Student: The target is a DUF6985 domain-containing protein from Crocinitomicaceae: MQQINTPTIGTLTQNEKFQEWWRSAAINIPFVGMDLPVTFMDFIPENDALFLKEAEEAIQSFMNLESTYKFQIAEHVMANFKEVASYLGEEGIPKEMKNVNLLSIWNFVYPTEIFMSRRHKADKDVYLILACECEWEKEHGLQFVFRQGRKLTRVSDQDGHLTNADAFDIPDSEDKLLRDF

The starting nanobody, numbered sequentially along its chain, is: DVQLVESGGGLVHPGGSLRLSCAASGRTSSLFMMGWFRQAPGKDREFVAAIILANGSTYYADSVQGRFTISRDNDKNSVYLQMNSLKPEDTAVYYCAAWLMKDFLRSFDRPDYWGRGTQVTVSS

Tutor: All structures here are modeled, so every effect on binding is a prediction rather than a measurement.

Student: What does S30Y/F108Y do?

Tutor: It comes out level with the start, which remains the working design. In CDR1, Tyr30 still rests against the target's His140 and Asp157 but loses serine's hydrogen bond to Asp157. In CDR3, Tyr108 keeps the contacts with target Lys17 and Phe18 and adds a hydrogen bond to Lys17. The binder's Arg27 loses its salt bridges, so gains and losses may cancel.

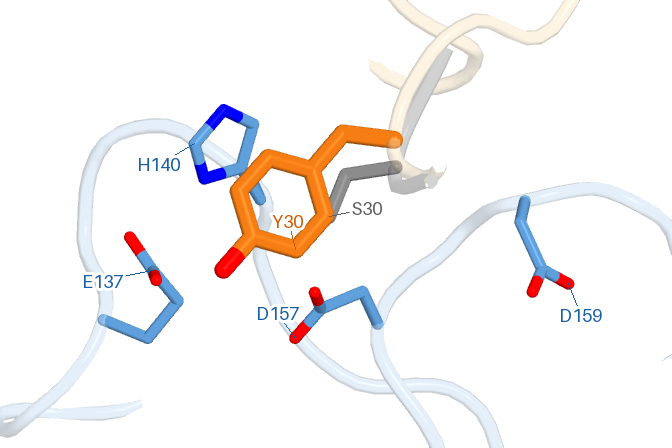
S30Y near target His140 and Asp157, with the old side chain gray, the new one orange and target residues blue. These views use one predicted model apiece and draw its polar contacts as dashes; the description keeps to bonds found in a majority of the models.

Student: And I52H/Y59F, in CDR2?

Tutor: The prediction hardly moves. His52, like isoleucine, only grazes the target. Phe59 stays against target Phe18 but, lacking a hydroxyl, gives up hydrogen bonds to Trp21 and Asp42. Those bonds look dispensable, though a new salt bridge from binder Arg106 to target Glu113 may compensate.

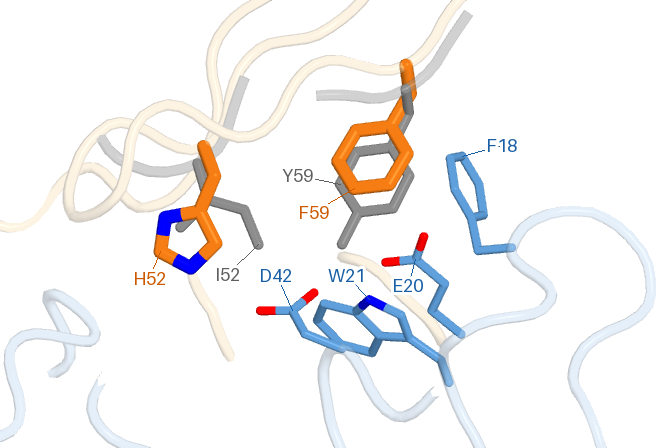
I52H/Y59F beside target Phe18, Trp21 and Asp42.

Student: What about Y59L/F104D/F108M?

Tutor: It comes out far behind in the prediction, with no reliable binding pose. The binder's Tyr59, Phe104 and Phe108 all lay against target Phe18. Removing those rings and bringing a charge to that hydrophobic patch probably costs too much, but no single mutation can be blamed.

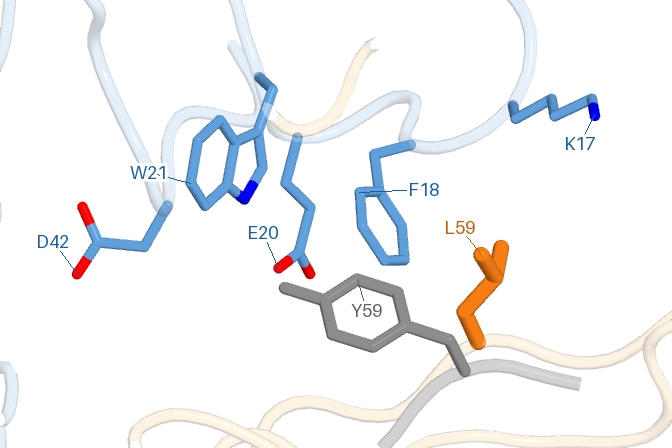
Y59L with target Phe18, Trp21 and Asp42.

Student: How does F32P/A54M/L105S fare?

Tutor: It is predicted to destabilize the complex severely, and its placement is uncertain. Phe32 covered target Trp21 and Gly160, Ala54 met Gly160 and His161, and Leu105 touched Trp21, Thr39 and Phe115. Proline could distort CDR1, methionine could crowd its site, and serine offers little nonpolar surface.

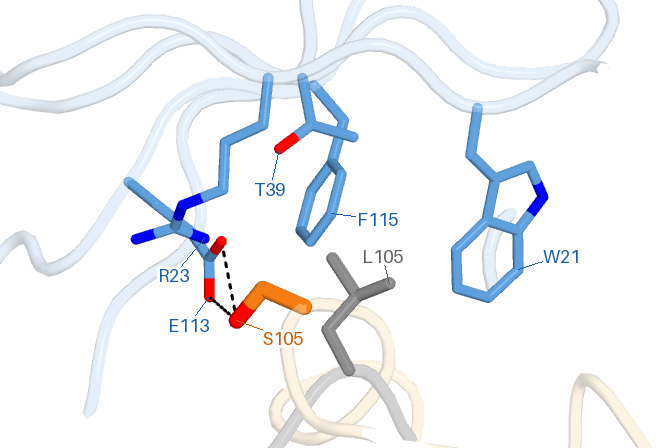
L105S near target Trp21, Thr39 and Phe115.

Student: Suppose we take S29N/S30N/F104Y.

Tutor: That is expected to reduce affinity sharply. Ser29 only brushed target Asp159, Ser30 hydrogen-bonded to Asp157, and Phe104 sat against Phe18 and Trp21. The substitutions look mild, and without a trustworthy pose the contacts cannot explain the drop.

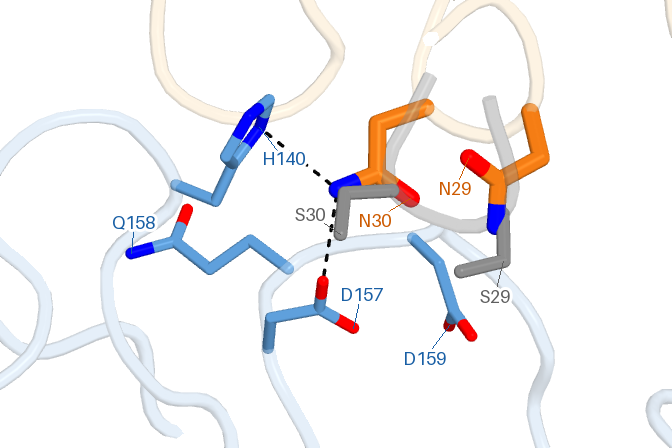
S29N/S30N beside target His140, Asp157 and Asp159.

Student: What happens with S30E/M101L?

Tutor: This variant is far inferior by the score and finds no convincing pose. Glu30 puts a negative charge where serine bonded to target Asp157, so repulsion is plausible. In CDR3, Met101 reached target Phe115, Ile129 and Gln158, a site that branched leucine may fit poorly.

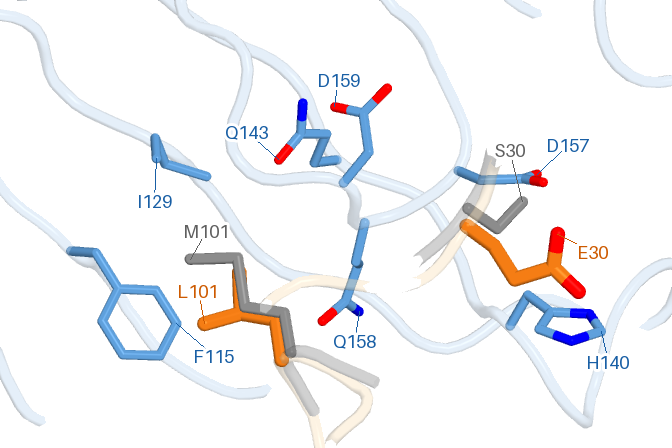
S30E/M101L with target Phe115, Ile129, Asp157 and Gln158.

Student: And F104K/L105G/D109L?

Tutor: It falls behind in the prediction. Lys104 and Gly105 make no lasting target contact, whereas both predecessors leaned on Trp21. Leu109 touches target Lys17 but cannot form aspartate's salt bridge. Lost hydrophobic packing is a likely contributor.

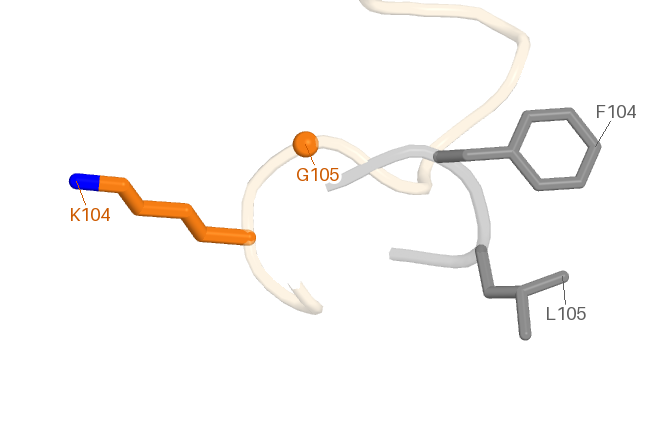
F104K/L105G, with the old binder laid onto the new pose and no target residue close enough to draw.

Student: Where does S30P/Y59D/F104M land?

Tutor: Far behind, with no dependable modeled pose. Pro30 cannot donate serine's hydrogen bond to target Asp157. Asp59 trades a ring on target Phe18 for a charge near the acidic Glu20 and Asp42, and Met104 removes another ring from Phe18. Any of these could contribute.

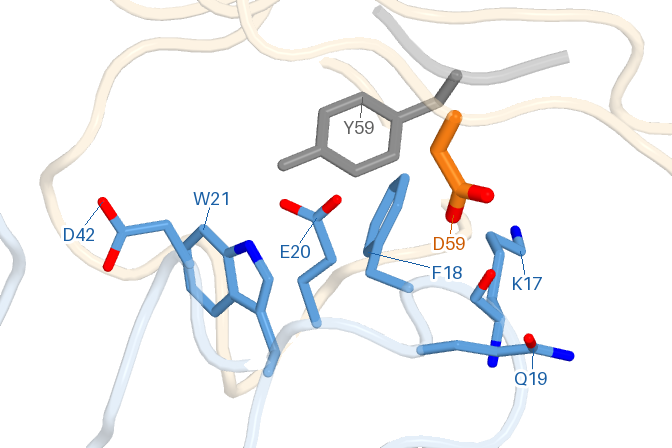
Y59D among target Phe18, Glu20, Trp21 and Asp42.

Student: What of L100Y/F104S/D109S?

Tutor: Predicted affinity is essentially unchanged. Tyr100 keeps leucine's contacts with target Glu139 and His140 and adds a hydrogen bond to Glu139. Ser104 scarcely reaches Trp21, and Ser109 loses the salt bridge to Lys17. So the binder can do without Phe104 here, perhaps because Tyr100 compensates.

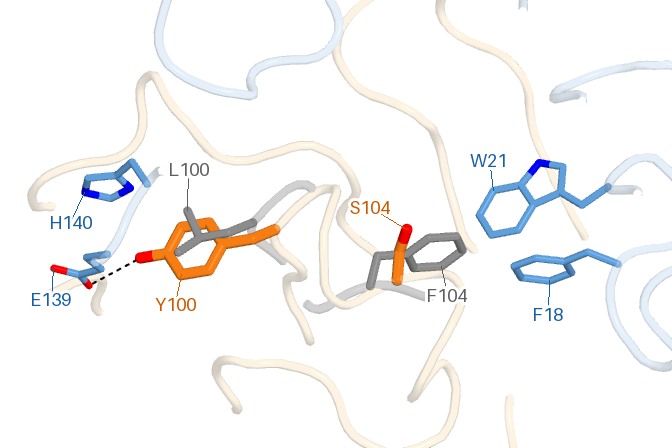
L100Y/F104S with target Phe18, Trp21, Glu139 and His140.

Student: How about Y59N/M101V/F104V?

Tutor: A large loss of affinity is expected, and no pose is credible. All three side chains shrink, probably withdrawing packing from target Phe18 and Trp21 at positions 59 and 104, and from Phe115 and Ile129 at position 101.

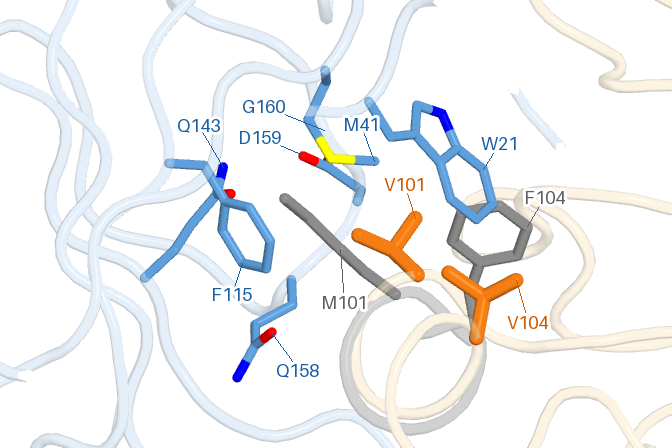
M101V/F104V near target Trp21, Phe115 and Gln158.

Student: And D109S/Y113I?

Tutor: It is predicted to destabilize the complex greatly, leaving the pose unresolved. The mutations remove Asp109's salt bridge to target Lys17 and Tyr113's hydrogen bond to Glu139. D109S was tolerated earlier, which casts suspicion on Y113I, although that earlier variant had Tyr100 bonding to Glu139 as well. The start is still the working design.

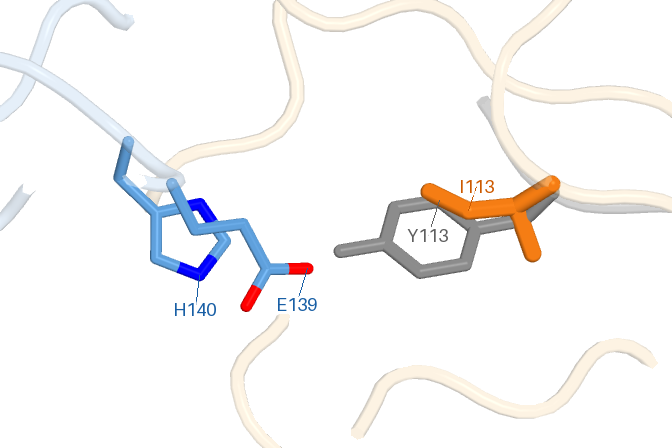
Y113I beside target Glu139 and His140.

Student: What does S29G/F108W give?

Tutor: It comes out ahead in the prediction and becomes the working design. Gly29, like serine, just skims target Asp159. Trp108 meets Lys17 and Phe18 as phenylalanine did, and its broader ring may cover them better, though glycine's flexibility could also matter. Binder Met101 gains contact with target Met41, while Asp109 loses its salt bridge.

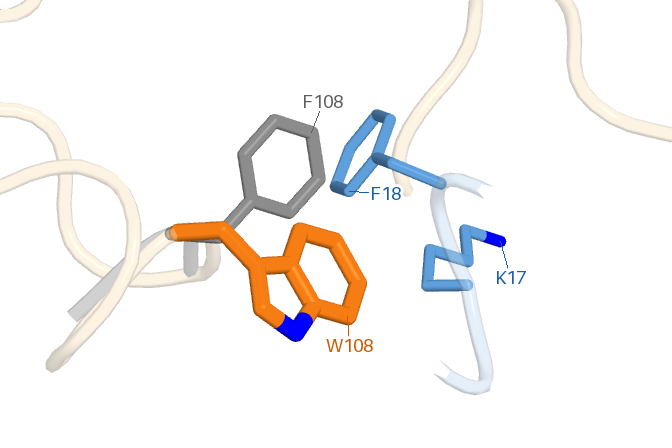
F108W against target Lys17 and Phe18.

Student: What does I52L do on that background?

Tutor: It is expected to enhance affinity, so Leu52 is carried forward. Isoleucine hardly reached target Trp21 and Asp42, whereas leucine settles against Trp21. Moving the branch one carbon outward seems to suit that aromatic surface. Binder Tyr59 also picks up target Glu20, although Met101 lets go of Met41.

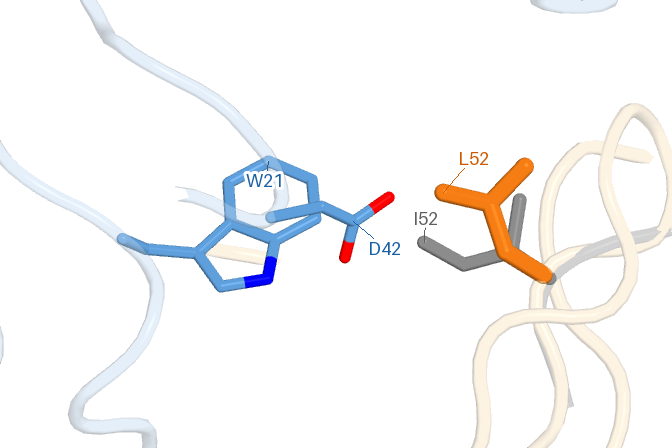
I52L near target Trp21 and Asp42.

Student: And G29S/L105E?

Tutor: By the score it is inferior to the working design. Ser29 remains at the fringe of target Asp159. Leu105 lay on Trp21 and Thr39, while Glu105 instead hydrogen-bonds to Asn15 and touches Arg23. Binder Leu52 also leaves Trp21, and a new salt bridge from Lys102 to target Glu133 apparently cannot make up the difference.

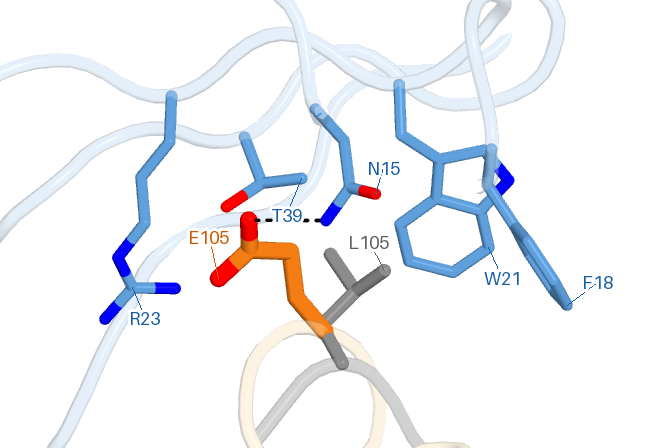
L105E with target Asn15, Trp21, Arg23 and Thr39.

Student: How does L52R/L105Q compare?

Tutor: It ties in the prediction, so neither mutation is kept. Arg52 leaves target Trp21 to touch Met41, form a salt bridge with Asp42 and hydrogen-bond to Ser117. Meanwhile the binder's Asn55, Ser57 and Tyr59 lose their bonds to Asp42, suggesting that arginine merely replaces them. Gln105 keeps Trp21 and exchanges Thr39 for Arg23.

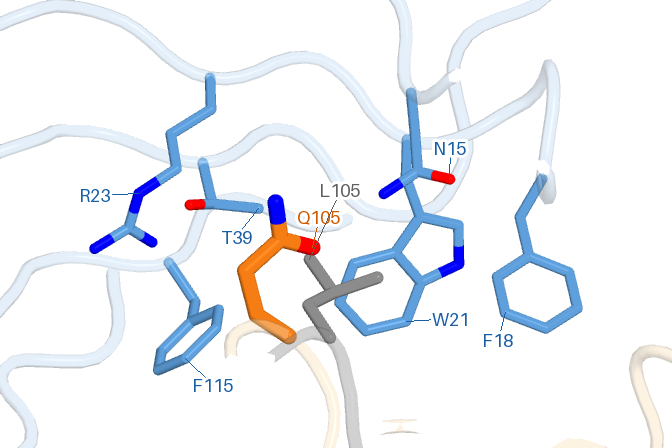
L105Q near target Trp21, Arg23 and Thr39.

Student: What about L105E alone?

Tutor: It is expected to reduce affinity. Glu105 gives up target Thr39 but keeps Trp21, hydrogen-bonds to Asn15 and forms a salt bridge with Arg23. However, binder Leu52 slips off Trp21, and Asp103 approaches the like-charged target Glu113. In this setting, the polar gains may not repay those changes and the cost of stripping water from glutamate.

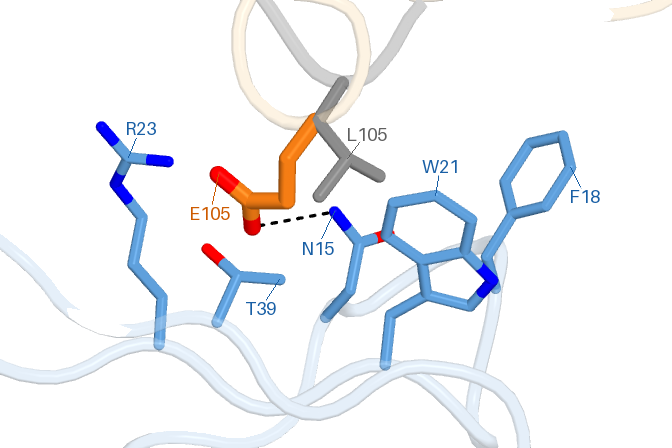
L105E beside target Asn15, Trp21 and Arg23.

Student: And G29S/M33A/L105E?

Tutor: This combination is predicted to stabilize the complex and becomes the working design. Ser29 now hydrogen-bonds to target Asp157, and Ser30 switches its bond to His140. Glu105 leaves Thr39, bonds to Asn15 and rests on Trp21, while binder Arg106 pairs with target Glu113. Leu52 again loses Trp21.

Only M33A separates this from G29S/L105E, which fell behind, so it makes the difference on this background. Yet neither Met33 nor Ala33, in CDR1, holds a target contact. The effect is presumably indirect, perhaps giving the loops room to settle differently.

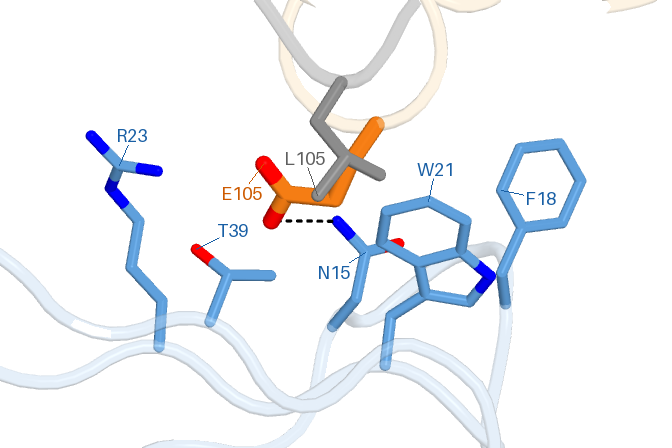
L105E with target Asn15, Phe18 and Trp21.

Student: What does R27K/L31T do?

Tutor: The score is about the same, and the working design stands. In CDR1, Lys27 preserves arginine's salt bridge to target Glu137 and its contact with His140, so either positive side chain seems to serve. Thr31, like leucine, is only marginally in touch with Asp159.

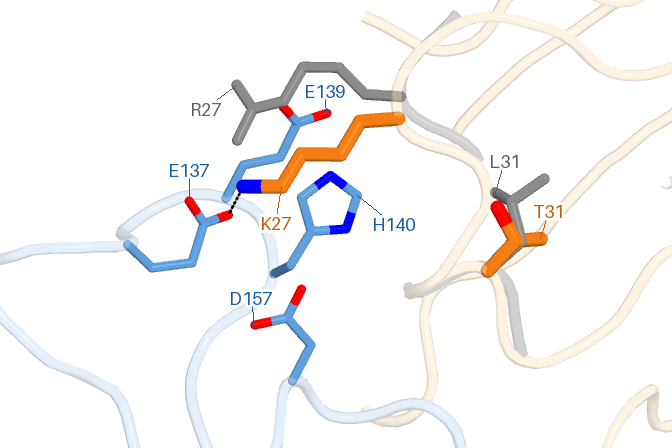
R27K/L31T near target Glu137, His140 and Asp157.

Student: Which design is best overall?

Tutor: The one carrying M33A/I52L/L105E/F108W, with position 29 back to serine. It comes out far ahead of the start in the prediction, with a confidently modeled interface.

Its sequence is: DVQLVESGGGLVHPGGSLRLSCAASGRTSSLFAMGWFRQAPGKDREFVAAILLANGSTYYADSVQGRFTISRDNDKNSVYLQMNSLKPEDTAVYYCAAWLMKDFERSWDRPDYWGRGTQVTVSS

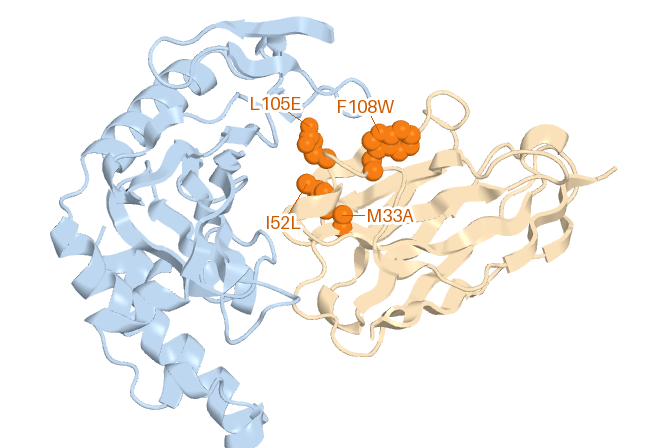
The whole final complex, with the target pale blue, the binder pale orange and side chains that differ from the start as orange spheres.

Student: So what does this target want from a binder?

Tutor: The predictions favor aromatic cover for the target's Phe18 and Trp21, supplied by the binder's Phe32, Tyr59, Phe104 and Trp108, with framework Phe47 alongside. Phenylalanine can serve at 59, and Phe104 was expendable in one combination. They also favor keeping flexible, nonpolar Met101 against target Phe115 and Gln158, though it was never changed alone.

For the target's acidic Glu137 and Asp157 and nearby His140, the favored partners are a positive residue at binder position 27 and small hydrogen-bond donors at 29 and 30. Leucine is preferred to isoleucine at 52, although its Trp21 contact does not persist. Position 105 depends on context: glutamate, bonding to target Asn15, comes out ahead only alongside Ala33.

The predictions argue against stripping several hydrophobic side chains from the Phe18 and Trp21 patch at once. More tentatively, since these mutations came in groups, they discourage acidic residues at binder positions 30 and 59, proline in CDR1, and replacing Tyr113. An extra hydrogen bond or salt bridge is favored only when the whole interface benefits.